# Mutating a minibinder against a FeS cluster biogenesis protein

The starting design is an 81-residue minibinder that lays its first strand alongside a strand of the target. Two helices add contacts, and a loop after the second helix forms backbone hydrogen bonds with another target strand. The target is a FeS cluster biogenesis domain-containing protein from unclassified Dehalococcoidia, possibly a single domain of it.

Target sequence: MINVTEGAKKELERLLTTTVNWPEARLRLIDRGNGVLGMGVDIETPGDEIVEYEGKPVLVIEPRLANNQEGITLDVDETAGIVEIVIIEGARA

Starting design: SELRRIWRFRTGALSPEIVNENFRRLREFIERVRRELGAGSEEAERLIREAARENARENELPAEEVEEEEEGEEEEEEEEQ

Predicted structure:
């Protein structure tokens, strides 16, 4: 199961709203192979797991990735004066 | 102590110019495929999915993978390892 904090959801929504002119755009967790994860701008496709912020879809995850990943948390980090989405594998808050 | 993996994605580094142009091209491709092959056809869906995934890879957020010791970040209040 992949956990997404409300802060991360909010930042994903803000990123889409401020950066992408297309309302159907979502962020997608990407399995780049060799255990490497990425995040890119995509559209929703059939079977995706959908994460929403206040009713708006913001993140989509391929079902294979969603089913195979345990202990993953998406959070937001602003400590360095820049905003980063952080994906933490194996962590608890 | 266990290592855990962290990826950090700088959300402010995504280029609106590039992302929106690539998405515009994707939208045009999708419209053409649906017109030519029929909305909802299995072939159209396959082509659309492949194009969307390629587009997502071209529009990835800059990322850095960092392996962190779980105790090192979460144990500042408790103990050091």
């Amino acid at each position: 199961m992949i956990n997404v904090t409300e802060g991360a959801k909010k930042e994903l929504e803000r990123l889409l709203t401020t950066t992408v002119n297309w309302p159907e755009a979502r962020l997608r967790l990407i399995d780049r192979g060799n255990g490497v994860l990425g995040m890119g701008v995509d559209i929703e496709t059939p079977g995706d797991e959908i994460v929403e912020y206040e009713g708006k879809p913001v993140l989509v995850i391929e079902p294979r990735l969603a089913n195979n990943q345990e202990g993953i948390t998406l959070d937001v980090d602003e400590t360095a004066g820049i905003v980063e989405i952080v994906i933490i594998e194996g962590a608890r808050a | 102590s266990e290592l855990r993996r962290i990826w950090r994605f700088r959300t402010g580094a995504l280029s609106p110019e590039i992302v929106n142009e690539n998405f515009r091209r994707l939208r045009e491709f999708i419209e053409r495929v649906r017109r030519e092959l029929g909305a909802g056809s299995e072939e159209a869906e396959r082509l659309i999915r492949e194009a969307a995934r390629e587009n997502a890879r071209e529009n990835e957020l800059p990322a850095e993978e960092v392996e962190e010791e779980e105790e090192g970040e979460e144990e500042e209040e408790e103990e050091e390892q």

Binder Phe9 rests against target Gly38, Met39, Ile85 and Ile87, while binder Leu14 and Leu61 both meet target Leu15. Binder Arg8, Arg53 and Glu60 supply salt bridges.

All structures and binding outcomes here come from computation, not measurement. Each mutant is made from, and compared with, the best design so far, called the working design.

## Glutamine in place of Trp7, glycine in place of Phe23, leucine in place of Glu45

Q: Is this mutant a better binder than the starting design?

A: Yes, it is predicted to bind better, and it becomes the working design. Gln7 gives up packing on target Ile87 but adds a hydrogen bond to the backbone of target Leu37. Gly23 sheds the phenylalanine's broad contacts, and position 45 has no lasting contact either way. No single mutation can be credited.

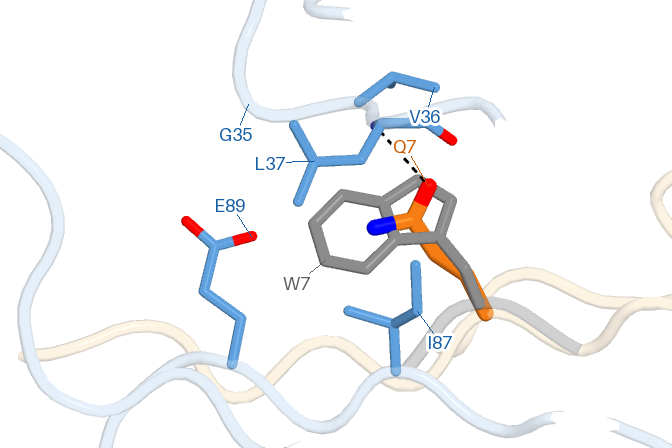
Glutamine in place of Trp7 near target Val36, Leu37 and Ile87, with the old side chain gray, the new one orange and target residues blue. Here and below, any dashes link polar atoms that lie close in one sampled model; some don't hold up in repeat predictions, and the text doesn't count them.

## Aspartate in place of Gln7

Q: Does this mutation favour or disfavour binding?

A: It is predicted to disfavour binding. Asp7 keeps the backbone pairing with target Ile87 but loses glutamine's contacts with target Val36 and Leu37, probably because it is too short to reach them.

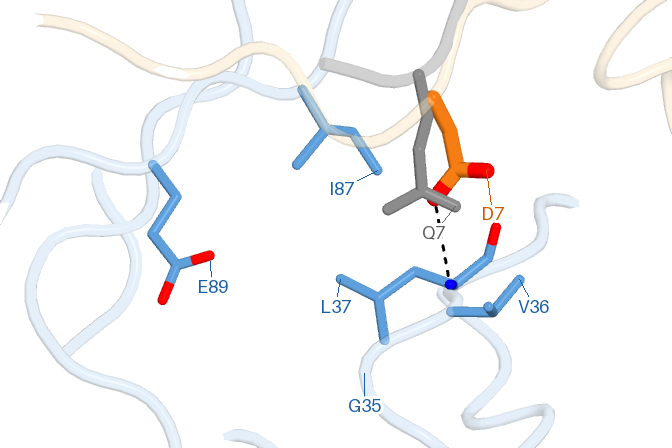
Aspartate in place of Gln7, beside target Val36, Leu37 and Ile87.

## Phenylalanine in place of Arg8, tyrosine in place of Leu14

Q: My budget covers only mutants that improve binding. Does this one qualify?

A: It doesn't; predicted binding goes down. Phe8 retains arginine's packing but cannot form its salt bridges to target Asp77 and Glu84. That loss may outweigh the contact Tyr14 adds with target Val41, although either mutation could be responsible.

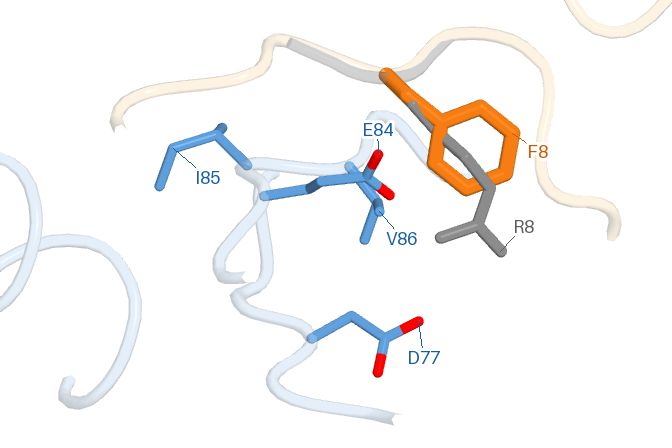
Phenylalanine in place of Arg8, near target Asp77, Glu84 and Val86.

## Lysine in place of Arg53, phenylalanine in place of both Asn59 and Leu61

Q: What is the net effect on binding?

A: A large predicted loss. In the working design, Arg53 pairs with target Asp42, while Asn59 and Leu61 hold the loop against target Val41 and Met39. Two rings might crowd that loop, but the mutant cannot be placed reliably on the target, so its contacts are unknown.

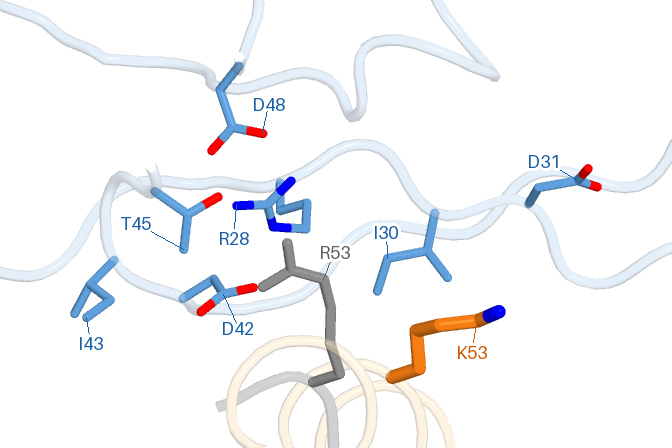
Lysine in place of Arg53, with target Arg28, Asp42 and Thr45.

## Asparagine in place of Arg53, valine in place of Leu61

Q: Does this mutant bind better than the working design?

A: No, it is modelled as a poorer binder. Asn53 loses the salt bridge to target Asp42 and the hydrogen bond to target Thr45. Val61 keeps its backbone bond but no longer nestles against target Leu15 and Met39. Both side chains appear too short.

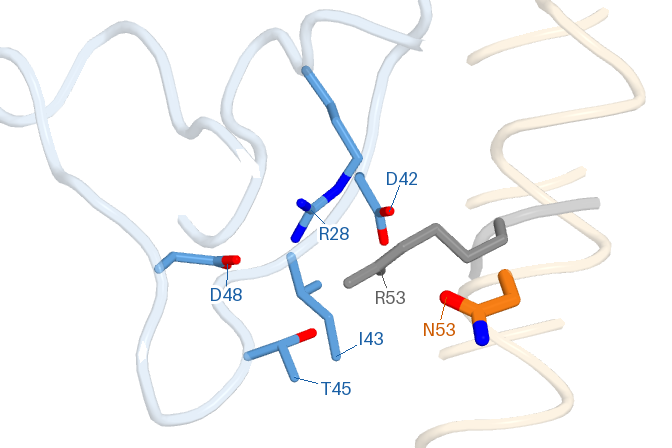
Asparagine in place of Arg53, near target Arg28, Asp42 and Thr45.

## Tyrosine in place of Arg4, proline in place of Glu60

Q: Is binding favoured or disfavoured by this pair?

A: Disfavoured, according to the prediction. Tyr4 gains packing against target Gly90 and Arg92, but Pro60 gives up the salt bridge to target Arg32. Neighbouring binder Asn59 also lets go of target Val41, suggesting that proline distorts the loop.

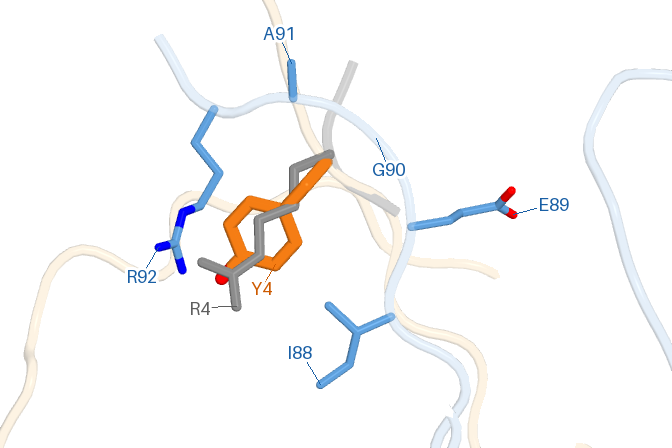
Tyrosine in place of Arg4, beside target Gly90 and Arg92.

## Valine in place of Ile30

Q: If I can only afford improvements, does this mutation qualify?

A: It doesn't; predicted binding is about flat, and the mutation is not kept. Binder Ile30 only grazes target Ile43, so little seems to be lost when valine falls out of contact.

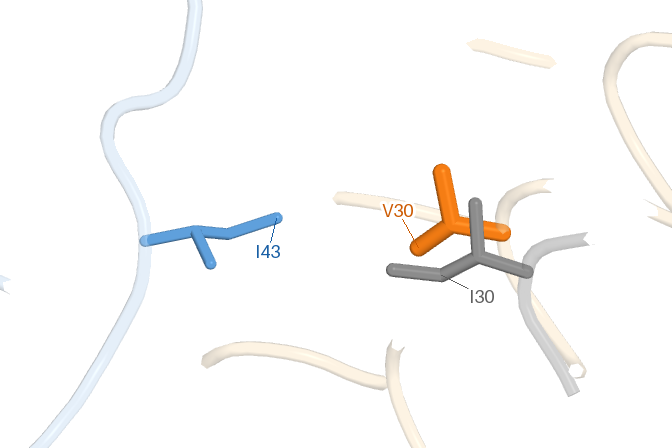
Valine in place of binder Ile30, with target Ile43.

## Isoleucine in place of Leu61

Q: What net effect does this mutation have on binding?

A: A predicted gain, and Ile61 joins the working design. It keeps leucine's contacts with target Leu15 and Met39 and also reaches target Leu27. Moving the side chain's branch point seems to give a closer fit to this hydrophobic patch.

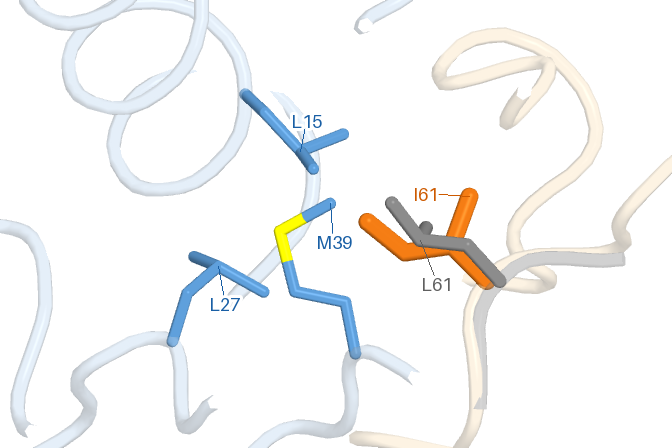
Isoleucine in place of Leu61, among target Leu15, Leu27 and Met39.

## Tyrosine in place of Asn20, leucine in place of Arg53

Q: Could you check whether this mutant is the better binder?

A: It is predicted to be far poorer. Asn20 hydrogen-bonds to the backbone of target Thr19 and Asn21, whereas Tyr20 merely brushes target Trp22. Leu53 still touches target Arg28 but loses salt bridges to target Asp42 and Glu62. Removing polar links at both sites probably explains the drop.

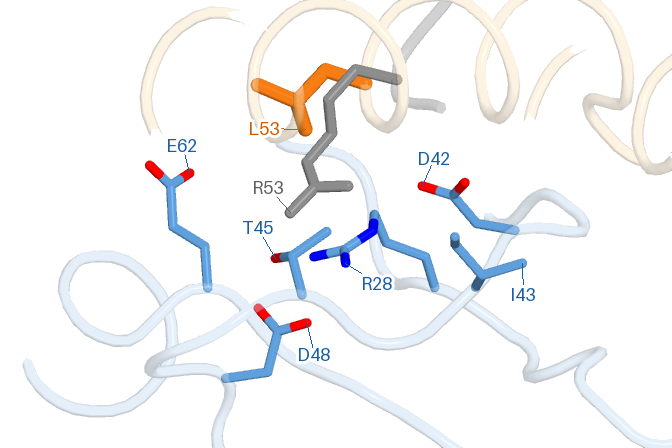
Leucine in place of Arg53, near target Arg28, Asp42 and Glu62.

## Aspartate in place of Glu60

Q: Does this exchange favour or disfavour binding?

A: It is expected to disfavour binding. Like glutamate, Asp60 touches target Ile30 and Met39 and pairs with target Arg32, so its own contacts do not explain the result.

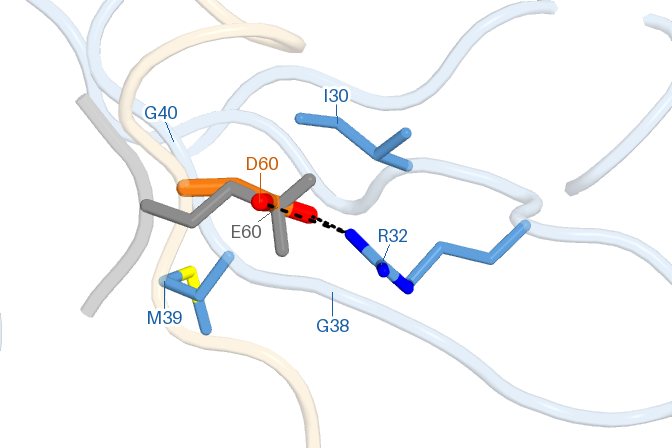
Aspartate in place of Glu60, beside target Ile30, Arg32 and Met39.

## Lysine in place of Arg4, methionine in place of Phe9

Q: Does this pair qualify for a budget reserved for better binders?

A: It doesn't; computed binding goes down. Lys4 loses arginine's packing against target Ile88. Met9 meets the same target residues as phenylalanine, though a flexible chain may fill the space less well than a ring.

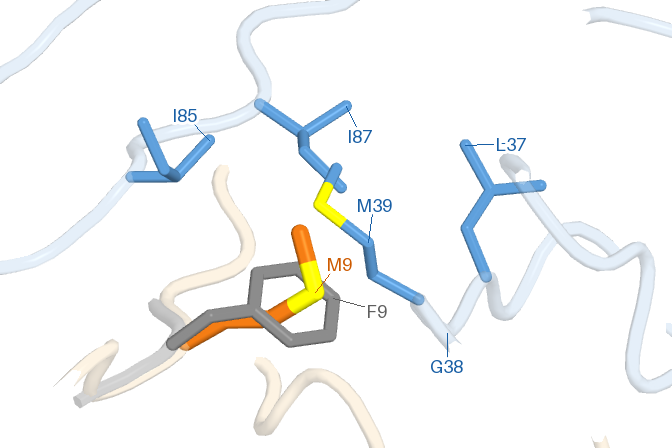
Methionine in place of Phe9, among target Gly38, Met39, Ile85 and Ile87.

## Lysine in place of Arg49, aspartate in place of Glu64

Q: What happens to binding overall?

A: A net gain is predicted, and both mutations enter the working design. Lys49 preserves the salt bridge to target Glu62, and Asp64 remains near the like-charged target Glu84. These unchanged contacts offer no explanation for the gain.

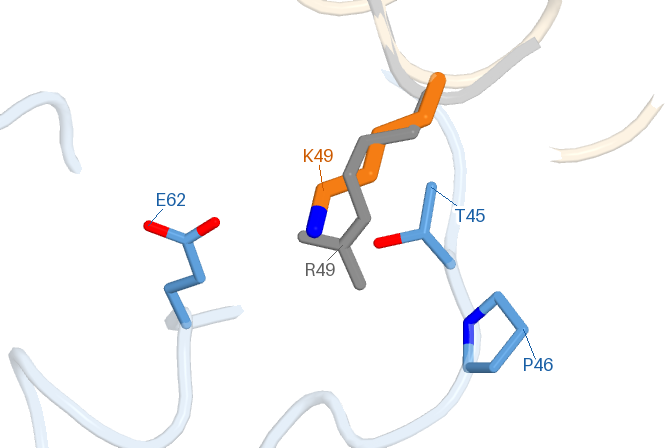
Lysine in place of Arg49, near target Thr45, Pro46 and Glu62.

## Tyrosine in place of Gln7

Q: Is the tyrosine version a better binder than the working design?

A: No, it is predicted to be poorer. Tyr7 keeps glutamine's contacts and adds others, including hydrogen bonds to target Gly35 and Glu89. Elsewhere, binder Arg5, Ala56 and Val66 each lose some packing, so accommodating the ring may cost more than it brings.

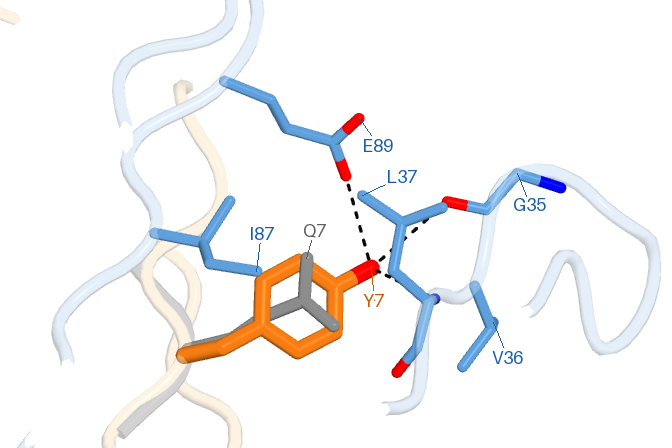
Tyrosine in place of Gln7, beside target Gly35, Leu37 and Glu89.

## Valine in place of Leu3, lysine in place of Leu14

Q: Do these mutations favour or disfavour binding?

A: They strongly disfavour predicted binding. Val3 loses the backbone pairing with target Ala91. Lys14 no longer packs against target Leu15 and only skims target Thr19, plausibly because a charged side chain suits this largely nonpolar spot poorly.

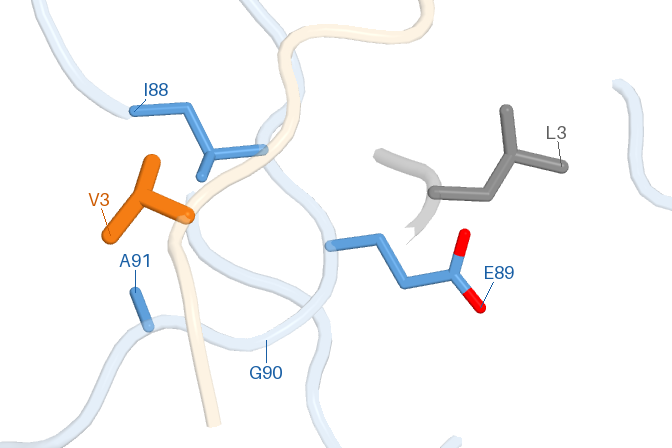
Valine in place of Leu3 near target Glu89, Gly90 and Ala91, with the old binder laid onto the new pose.

## Arginine in place of Gln7, valine in place of Phe9, serine in place of Ala52

Q: I can fund only gains in binding. Does this mutant qualify?

A: It doesn't; predicted binding falls sharply. Arg7 brings a positive charge near target Arg32, and Val9 loses the ring's contacts with target Gly38 and Met39. Repulsion and lost packing may together outweigh the new hydrogen bond from Ser52 to target Asp42.

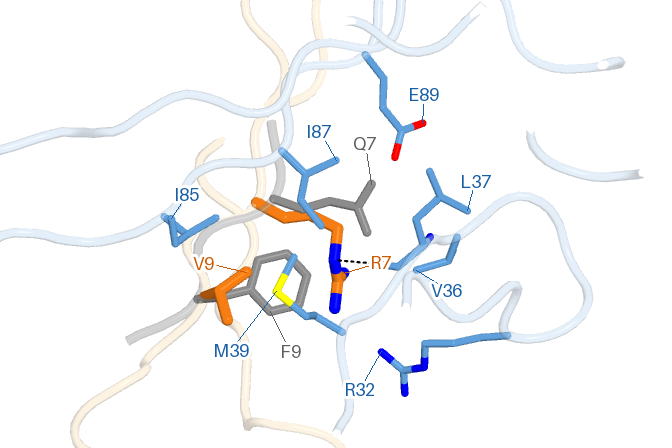
Arginine in place of Gln7 and valine in place of Phe9, with target Arg32, Met39 and Ile87.

## Methionine in place of Ile61

Q: What is the net effect of this mutation?

A: A large loss in modelled binding. Met61 touches target Leu15, Leu27 and Met39 just as isoleucine does, although binder Phe9 loses target Met39 and binder Ala56 loses target Gly40. These changes hardly explain so large a drop; the patch may prefer a stiffer, branched side chain.

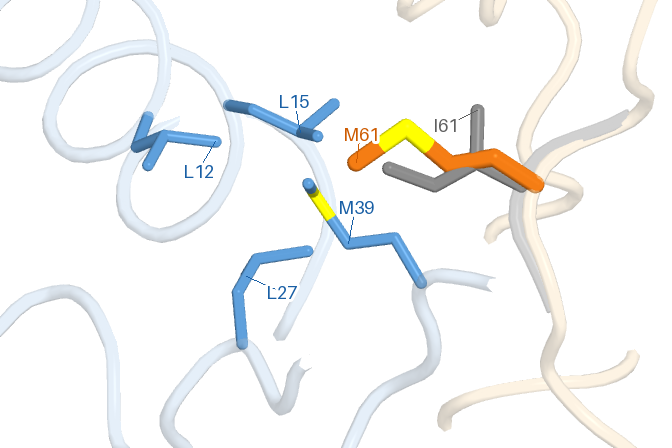
Methionine in place of Ile61, among target Leu15, Leu27 and Met39.

## Serine in place of Arg27, tyrosine in place of Arg57

Q: Would this mutant bind better than the working design?

A: No, it is expected to bind more weakly. Ser27 loses arginine's packing against target Trp22, while Tyr57 settles on target Ile30, which Arg57 only brushed. The new contact apparently fails to compensate.

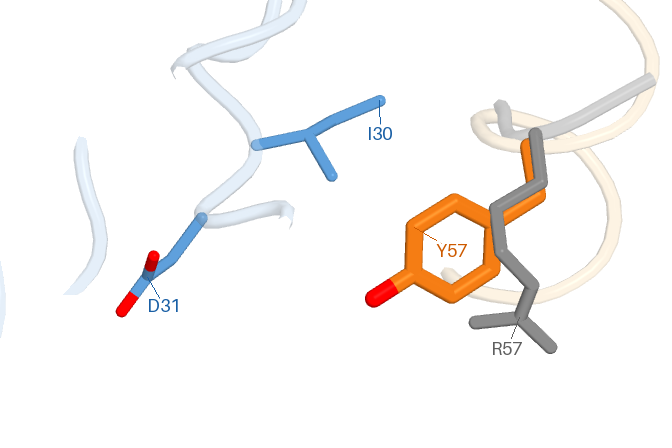
Tyrosine in place of Arg57, beside target Ile30 and Asp31.

## Glycine in place of Asn55, leucine in place of Ala56, aspartate in place of Glu60

Q: Does this combination favour or disfavour binding?

A: It is predicted to disfavour binding strongly. Gly55 loses a hydrogen bond to the backbone of target Val41, Leu56 spreads over more of the target, and Asp60 stops touching target Met39. Asp60 was unfavourable alone, so it probably contributes, but the effects of the other two cannot be separated.

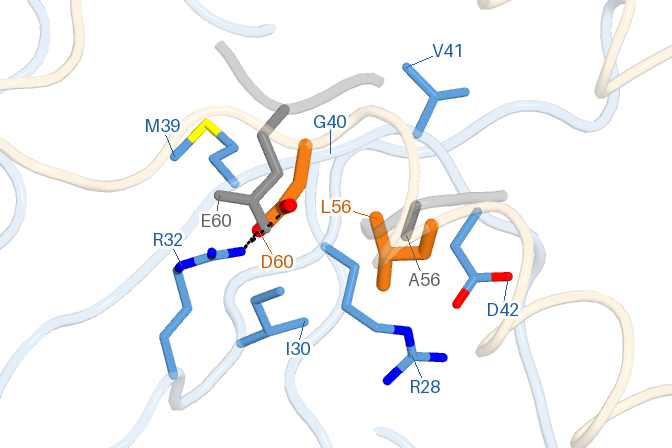
Leucine in place of Ala56 and aspartate in place of Glu60, near target Ile30, Arg32, Met39 and Asp42.

## The final design and what the target wants

The best design overall carries Gln7, Gly23, Leu45, Lys49, Ile61 and Asp64, and is predicted to bind far better than the start, with a confidently modelled interface.

Final design: SELRRIQRFRTGALSPEIVNENGRRLREFIERVRRELGAGSEEALRLIKEAARENARENEIPADEVEEEEEGEEEEEEEEQ

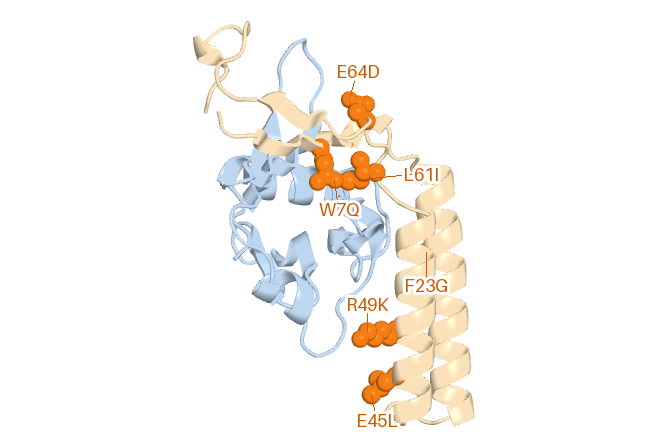
The final complex, with the target pale blue, the binder pale orange and side chains that differ from the start as orange spheres.

The predictions favour a binder held by backbone pairing in two places: its first strand against target Ile85 to Ala91, and its loop positions 59 and 61 against target Val41 and Met39. Among the hydrophobic contacts, the clearest preference is at binder position 61, where isoleucine beats leucine and, by a wide margin, methionine. Combined mutations also suggest keeping the aromatic Phe9 and nonpolar Leu14.

Among the binder's polar residues, the predictions favour glutamine over aspartate or tyrosine at position 7, and glutamate over aspartate at position 60, facing target Arg32. Less directly, they support Arg8 and Arg53 opposite the target's acidic residues, and Asn20 and Asn55 for hydrogen bonds to its backbone.

They argue against removing those salt bridges, putting charge at binder positions 7 or 14, or introducing proline or aromatic rings at 59 to 61. Extra contacts alone do not ensure stronger predicted binding, and even conservative mutations can shift it either way.